# Nanobody edits against a *Streptomyces* RelE-family toxin

The target is a type II toxin-antitoxin system RelE family toxin from *Streptomyces*; the sequence shown may be one domain of it.

Target sequence: MASTPRFTTTAQSALHALSPDVLQRYWTEIQSIAADPYGKGRPLRGIEDPYDRVLSFGDGWIRYSVRPLEEPEVLITDLDWYTL

Starting nanobody, numbered sequentially along the chain as the target is: QVQLVESGGGSVQAGGSLRLSCAASGTTFSIDTFGWFRQAPGKEREGVAALKPEVDVPYYADSVKGRFTVSLDNAKNTVYLQMNSLKPEDTALYYCAATTTRGYGMFRPEKFAYWGQGTQVTVSA

A model of the two together, with the target as the first chain:
Amino acid sequence: MASTPRFTTTAQSALHALSPDVLQRYWTEIQSIAADPYGKGRPLRGIEDPYDRVLSFGDGWIRYSVRPLEEPEVLITDLDWYTL
Amino acid sequence: QVQLVESGGGSVQAGGSLRLSCAASGTTFSIDTFGWFRQAPGKEREGVAALKPEVDVPYYADSVKGRFTVSLDNAKNTVYLQMNSLKPEDTALYYCAATTTRGYGMFRPEKFAYWGQGTQVTVSA
């Protein structure tokens, strides 16, 4: 289990752009990352850093990095939600 | 400035397949999102598929999920739309589009600054 996730300015701006329903879904997914930071998502393709990761779900995604400490630290770096 | 050129359109029978290509040139490093859109006569332009190069996470409209696949060849700056199990209702003018600005939560035509001229796809019953 990781400590409470931190957010870059980019990720904070992205969260603020979401509607309330979508934001609630994002909080659920962010908590799932914190609960299992190495088991959720996948490493970003084309990068040899296994700690730069993306979780995709439904119509959205979250990019995050994990500092591999004894108590892992999660930094949410970006996110977006596709709507038509 | 970004330029987009589509190719690969044509006529096929229902159940057939086509692969569309969209070659990007110019300041392609600045592209945030590629999109595929389509417009049938008398209808509004609608989103079909999208891909953000940075995270390589595709998105599909419900009407095409499981049948269409979007992909990117970064070396060629070319995005593809593989269209399988085509139906007559897929008949439309298909457009490649790109945006260079960060859009959050949107896959709508007005969010895209750059457009190709379109390639016609016609699916016969």

The structures and binding effects described here were all computed from structure-based predictions; none was measured.

## CDR3 and CDR2 against the target's strands

Trial 1 combined Arg102Thr + Tyr104Asn + Gly105Ala + Phe107His, all in CDR3. In the incumbent, here the starting design, Arg102 formed a salt bridge with the target's Asp78, and Tyr104 packed against its Ala14 and Ala17. Gly105 made backbone hydrogen bonds to the target's Asp80, Trp81 and Thr83, while Phe107 paired with Thr83 through the backbone and lay against Leu84. The modelled interface deteriorated, and the incumbent stayed. The variant had no reliable predicted placement, so its new contacts are unknown. Losing the positive charge opposite Asp78 may have contributed.

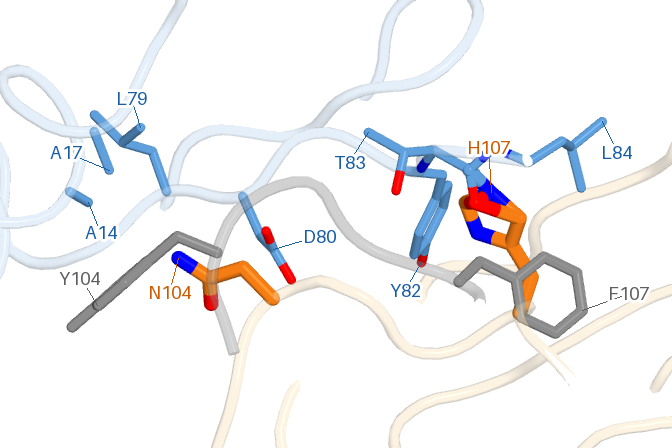
Tyr104Asn and Phe107His near the target's Ala14, Ala17, Asp80, Thr83 and Leu84, with old side chains gray, new ones orange and target residues blue. Throughout, dashed lines are the polar contacts of just the one model drawn; the text counts only contacts that most of the models share.

Trial 2 tested Val55Leu + Val57Arg + Arg102Asn + Phe107Thr, again from the starting design. Val55, in CDR2, had a backbone hydrogen bond to the target's Arg42 and packed on Leu44 and Trp61; Val57 covered Ser56 and Trp61. Arg102 and Phe107 had the roles described above. The modelled interface deteriorated greatly, so none of these edits was kept. Again the prediction did not settle on a pose. One plausible factor is Arg57, which put a charged side chain where a small nonpolar one had packed.

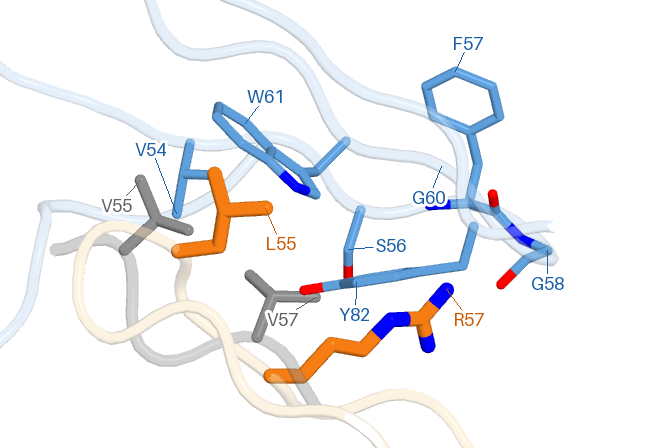
Val55Leu and Val57Arg, with the variant laid onto the earlier design's pose, near the target's Val54, Ser56, Trp61 and Tyr82.

Trial 3 brought together Tyr59Ser + Arg102Ser + Tyr104Phe + Gly105Asn. Tyr59, in CDR2, had packed on the target's Asp59 and Tyr82; the three CDR3 residues still had their original contacts. With these edits the modelled interface deteriorated, and the starting design remained the incumbent. No dependable contacts could be read from the variant. Serine at 102 is uncharged, so the salt bridge to Asp78 could not form, which is a possible part of the loss.

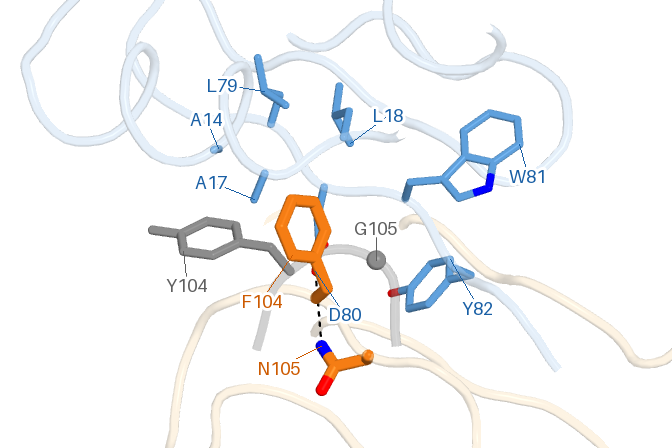
Tyr104Phe and Gly105Asn near the target's Ala14, Ala17, Leu18, Asp80 and Trp81.

## Trp61, Asp80 and the loops that meet them

Trial 4 paired Lys52Phe in CDR2 with Met106Ile in CDR3. Lys52 had packed on the target's Trp61 and Asp80 and formed a salt bridge with Asp80, while Met106 made only slight contact with Trp81 and Thr83. The modelled interface improved greatly, and both edits were carried forward. Phe52 now packed on Trp61, Asp80 and Tyr82, and Ile106 packed on Thr83. The binder's Asp32 came near Asp80, a pairing of like charges, and Tyr59 lost Tyr82. Aromatic packing by Phe52 probably outweighed the lost salt bridge, though the two edits were not separated.

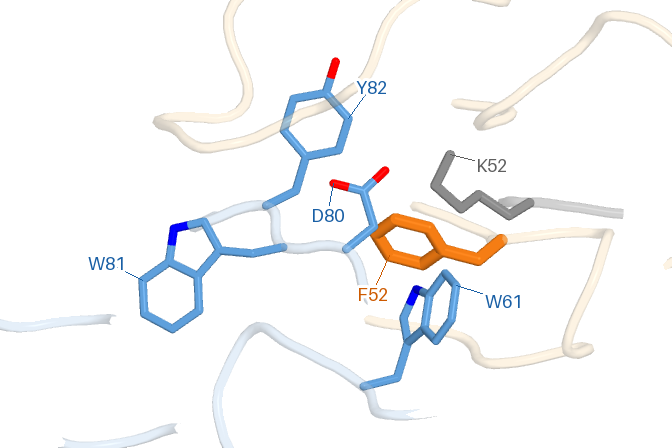
Lys52Phe near the target's Trp61, Asp80, Trp81 and Tyr82.

Trial 5 put Asp32Tyr + Tyr59Lys + Gly105Ala + Ile106Leu into the new incumbent. Asp32, in CDR1, sat near the like-charged Asp80. Tyr59 packed along the target's Gly58, Asp59 and Gly60, with a side-chain hydrogen bond to the backbone of Gly60; Gly105 paired with Thr83 through the backbone, and Ile106 packed on that same residue. The modelled interface deteriorated, so the edits were dropped. Tyr32 found no steady partner. Lys59 gained hydrogen bonds to Ser56 and the backbone of Gly58, and Ala105 kept its backbone pairing and added Trp81. Leu106, however, touched Tyr82 and Thr83 only lightly, and that weaker packing may have mattered.

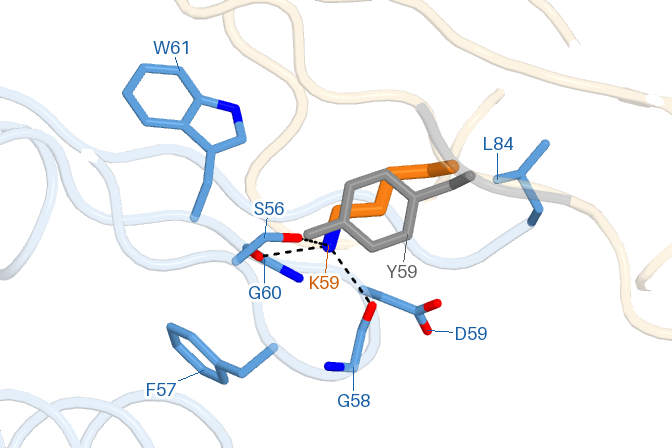
Tyr59Lys near the target's Ser56, Gly58, Asp59 and Gly60.

Trial 6 changed two charged residues, Asp56Tyr + Arg102Asp. Asp56, in CDR2, had a backbone hydrogen bond to the target's Arg42 and a salt bridge with Arg45. Arg102 held Asp78 by a salt bridge, bonded to the backbone of Leu79 and packed on Asp80. The modelled interface deteriorated greatly, and the incumbent was unchanged. The variant's pose was too uncertain to interpret. Asp102 would bring a negative charge towards a negative patch of the target, a likely source of trouble.

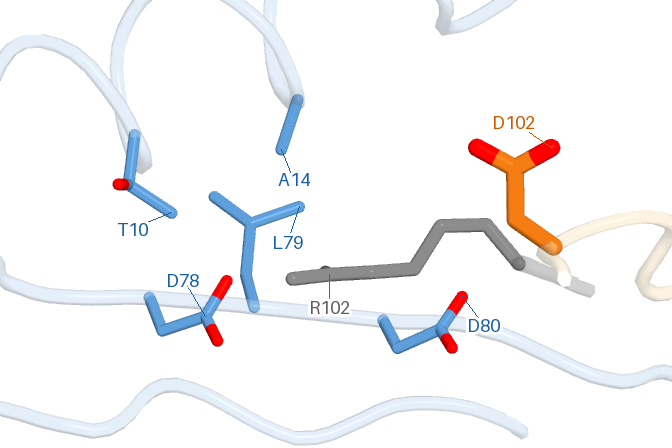
Arg102Asp, with the variant laid onto the earlier design's pose, near the target's Thr10, Ala14, Asp78, Leu79 and Asp80.

Trial 7 made Phe52Asn + Val55Phe + Asp56Asn + Gly105Asn. Phe52 covered the target's Trp61, Asp80 and Tyr82, and Val55 packed on Leu44, Val54, Trp61 and Arg63 while its backbone bonded to Arg42. Asp56 and Gly105 kept the contacts already described. This variant's modelled interface also deteriorated greatly, leaving the incumbent in place. No trustworthy new contacts were available. Small, polar Asn52 could not supply the aromatic packing of Phe52, which may explain part of the result.

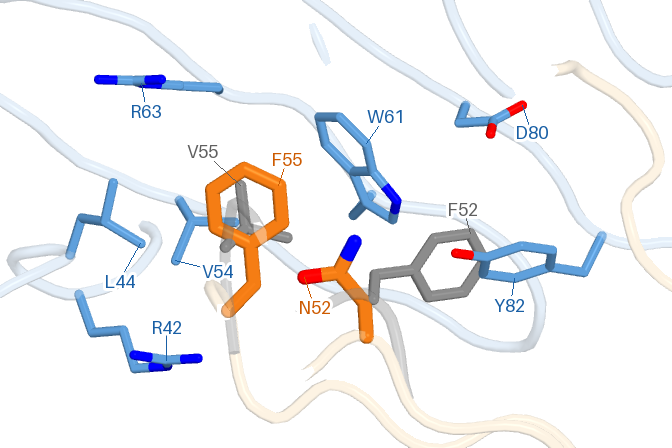
Val55Phe and Phe52Asn near the target's Arg42, Leu44, Val54, Trp61, Arg63 and Tyr82.

## The CDR3 tip beside Tyr82, Thr83 and Leu84

Trial 8 joined Phe34Tyr + Tyr104Gly + Phe107Leu + Phe112Tyr. Phe34 had no steady contact with the target. Tyr104 packed on Ala14, Ala17 and Leu18 and paired with Trp81 through the backbone; Phe107 packed on Tyr82 and Leu84 and paired with Thr83; Phe112 lay on Tyr82. The modelled interface improved, and all four edits joined the incumbent. The binder's predicted pose shifted. Gly104 barely met Thr83, Leu107 kept Leu84, and neither new tyrosine had a steady contact. Elsewhere Tyr59 gained Tyr82 and Leu84, and Arg102 gained Trp61, but Phe52 lost Asp80 and Val55 lost Leu44. This mixed exchange does not clearly explain the gain.

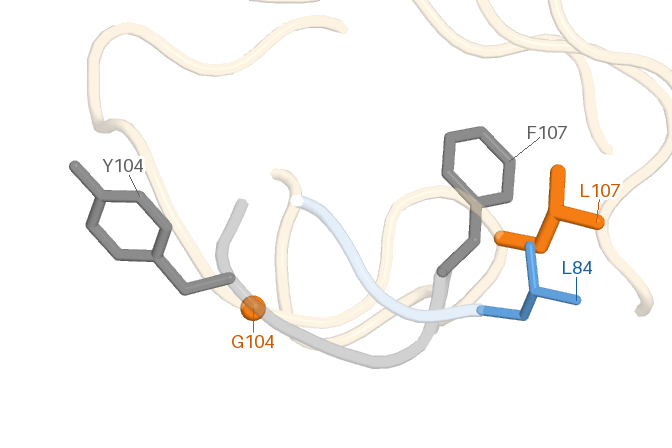
Tyr104Gly and Phe107Leu near the target's Leu84, with the old binder laid onto the new pose.

Trial 9 introduced Phe52Gly + Gly104Asp + Gly105Leu + Leu107Ile. Phe52 packed on the target's Trp61 and Tyr82, and Leu107 on Leu84; the two glycines made only slight contact around Thr83 and Leu84. The modelled interface deteriorated greatly, and nothing was carried forward. The prediction gave no clear placement. Glycine at 52 has no side chain with which to cover Trp61, a probable handicap.

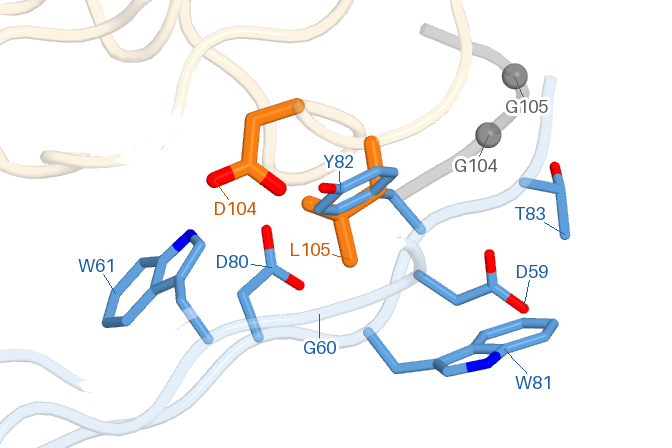
Gly105Leu and Gly104Asp, with the variant laid onto the earlier design's pose, near the target's Trp61, Asp80, Trp81, Tyr82 and Thr83.

Trial 10 returned to CDR2 with Val55Pro + Tyr59Lys. Val55 had its backbone hydrogen bond to the target's Arg42 and packed on Val54, Trp61 and Arg63; Tyr59 packed on Tyr82 and Leu84. The modelled interface deteriorated greatly, so the incumbent stood. Pro55 kept only Trp61. Lys59 still reached Tyr82, now with a hydrogen bond as well, and bonded to the backbone of Gly58, but it lost Leu84. The contacts lost at position 55 are a likely cause, although Tyr59Lys came with them.

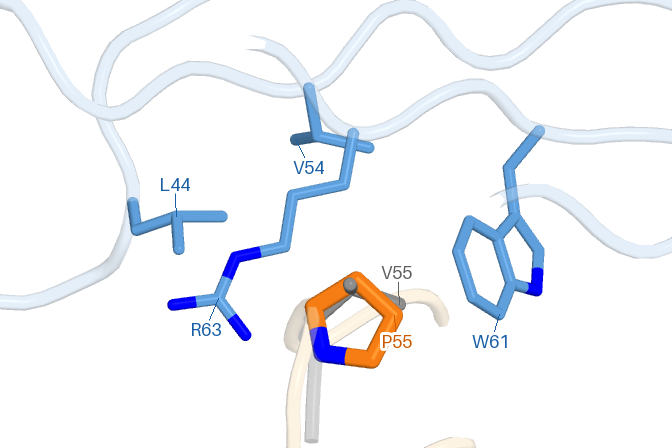
Val55Pro near the target's Leu44, Val54, Trp61 and Arg63.

Trial 11 tried Gly105Met + Arg108Lys. Gly105 lightly touched the target's Thr83 and Leu84, and Arg108 packed on Leu84. The modelled interface deteriorated, and the edits were set aside. Met105 did pack on both residues, while Lys108 made only slight contact with Leu84 and Arg102 moved off Trp61. These contacts do not settle why the larger side chain at 105 failed to help.

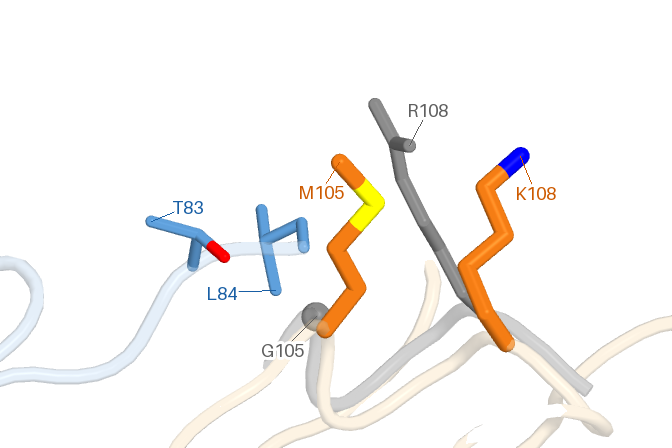
Gly105Met and Arg108Lys near the target's Thr83 and Leu84.

Trial 12 took the same two positions to Gly105Asn + Arg108Gly, starting from the same contacts. Once more the modelled interface deteriorated and the incumbent was retained. Asn105 gained a backbone hydrogen bond to Thr83 and packed on Leu84, and Gly104 paired with Thr83. Gly108 had no steady contact, Tyr59 lost Tyr82, and Arg102 lost Trp61. The missing side chain at 108 may have cost useful packing on Leu84.

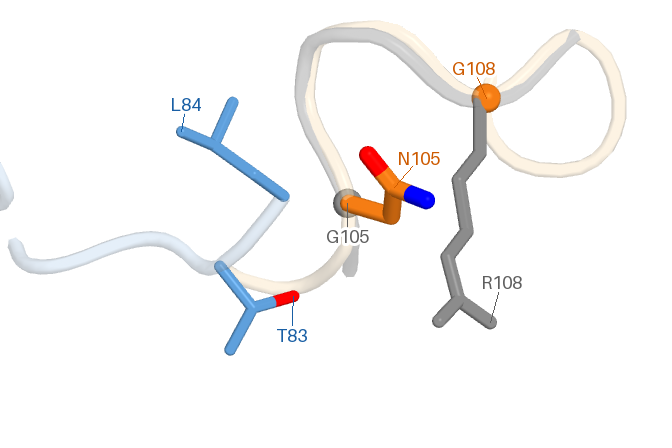
Gly105Asn and Arg108Gly near the target's Thr83 and Leu84.

Trial 13 exchanged neighbouring nonpolar residues, Ile106Met + Leu107Phe. Ile106 packed on the target's Tyr82 and Leu84 and paired with Thr83 through the backbone; Leu107 packed on Leu84. The modelled interface deteriorated greatly, and neither edit was kept. Yet both new residues preserved those contacts, Val55 gained Leu44, and Asp56 gained its salt bridge with Arg45. Only Arg102's packing on Trp61 was lost. The contacts leave the size of the drop unexplained.

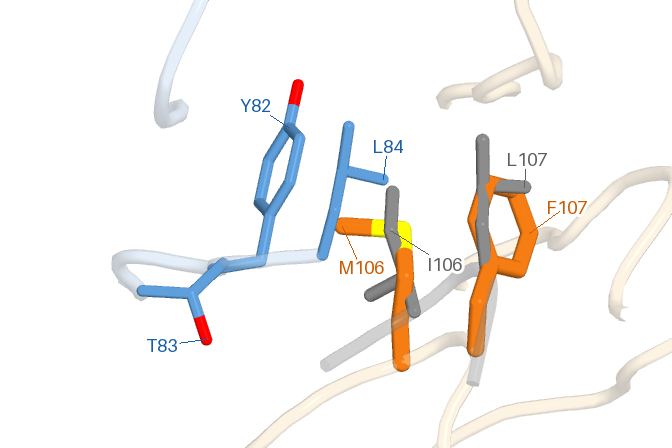
Ile106Met and Leu107Phe near the target's Tyr82, Thr83 and Leu84.

## CDR1, CDR2 and CDR3 around Asp80

Trial 14 combined Phe52Lys + Leu107Phe. Phe52 packed on the target's Trp61 and Tyr82, and Leu107 on Leu84. The modelled interface deteriorated, so Phe52 and Leu107 stayed in the incumbent. Lys52 kept Trp61 and formed a salt bridge with Asp80, but gave up Tyr82; Phe107 still packed on Leu84. The salt bridge probably did not repay the lost aromatic packing, though the change at 107 clouds the comparison.

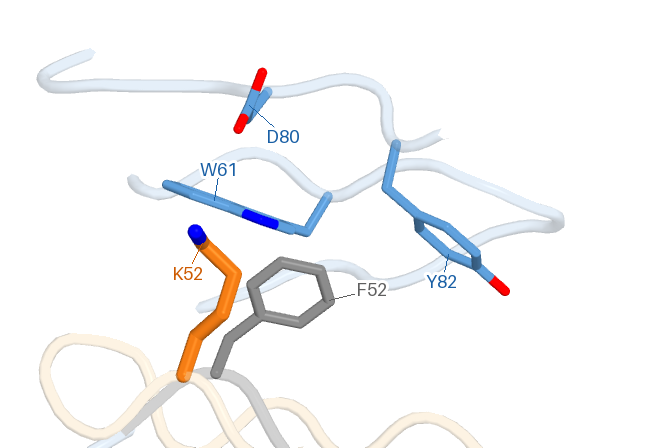
Phe52Lys near the target's Trp61, Asp80 and Tyr82.

Trial 15 made Asp32Lys + Leu107Ile. Asp32 lay close to the target's like-charged Asp80, and Leu107 packed on Leu84. The modelled interface improved greatly, and both edits entered the incumbent. Lys32 had no steady contact, while Ile107 packed on Thr83 instead. Phe52 regained Asp80, Val55 regained Leu44, and Asp56 regained its salt bridge with Arg45; Tyr59 lost Leu84, and Arg102 lost its packing on Trp61 and Asp80. Removing a negative charge near Asp80 may have helped, but the share due to each edit is unknown.

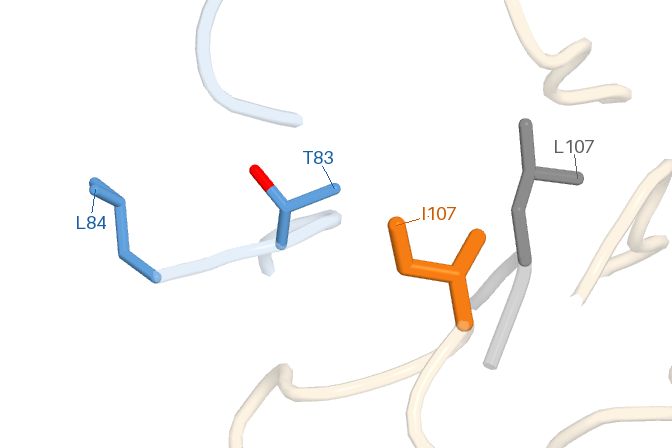
Leu107Ile near the target's Thr83 and Leu84.

Trial 16 applied Phe52Tyr + Gly104Asp + Gly105Ser + Ile106Leu. Phe52 packed on the target's Trp61, Asp80 and Tyr82. Gly104 had a backbone hydrogen bond to Asp80, Gly105 paired with Tyr82 through the backbone, and Ile106 both paired with and packed on Tyr82. The modelled interface deteriorated greatly, and the incumbent was kept. Tyr52 held all three partners, Ser105 bonded to the backbone of Thr83, and Leu106 still packed on Tyr82. Asp104, however, only grazed Tyr82 and Thr83, while Val55 lost Leu44 and Asp56 lost Arg45. A negative side chain near Asp80 is a plausible part of the problem.

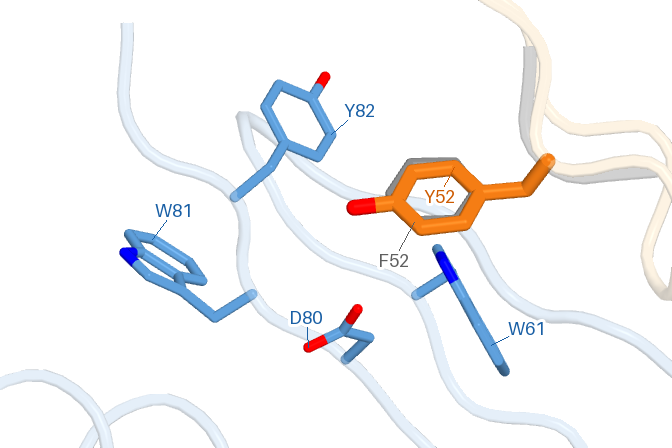
Phe52Tyr near the target's Trp61, Asp80, Trp81 and Tyr82.

The incumbent from trial 15 was therefore the overall best, with a modelled interface greatly improved over the start. It carries Asp32Lys + Phe34Tyr + Lys52Phe + Tyr104Gly + Met106Ile + Phe107Ile + Phe112Tyr.

Final design: QVQLVESGGGSVQAGGSLRLSCAASGTTFSIKTYGWFRQAPGKEREGVAALFPEVDVPYYADSVKGRFTVSLDNAKNTVYLQMNSLKPEDTALYYCAATTTRGGGIIRPEKYAYWGQGTQVTVSA

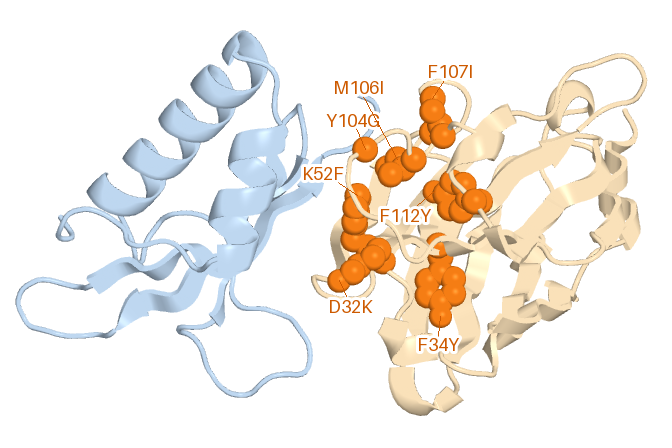
The whole final complex, with the target pale blue, the binder pale orange and the side chains that differ from the start shown as orange spheres.

## What this target wants from a binder

Every trial changed at least two residues, so these lessons are what the predictions favor, not proven single effects.

In CDR2, the predictions favor phenylalanine at 52 to cover the target's Trp61, Asp80 and Tyr82; lysine, asparagine, glycine and even tyrosine appeared only in variants that fared worse. They favor a compact nonpolar valine at 55, between Leu44, Val54, Trp61 and Arg63, and another at 57, where only arginine was tried instead. Acidic residues suit the basic side of the site: Asp56 meets Arg45, and the unedited Glu54 meets Arg63. Tyrosine at 59, against Tyr82 and Thr83, outlasted serine and lysine.

In CDR3, a positive arginine at 102 suits Asp78, and all four replacements came in losing variants. Glycine is favored at 104 and 105, where backbone contacts meet the target's last strand; aspartate at 104 and every side chain tried at 105 accompanied losses. Isoleucine at 106 is favored over leucine or methionine. Isoleucine at 107 belongs to the best design but also appeared in a losing combination, so its support is weaker.

Above all, avoid adding negative charge near Asp78 and Asp80, and do not trade aromatic cover of Trp61 for a salt bridge alone. Lysine at 32 fits that pattern, although its own contribution was never isolated.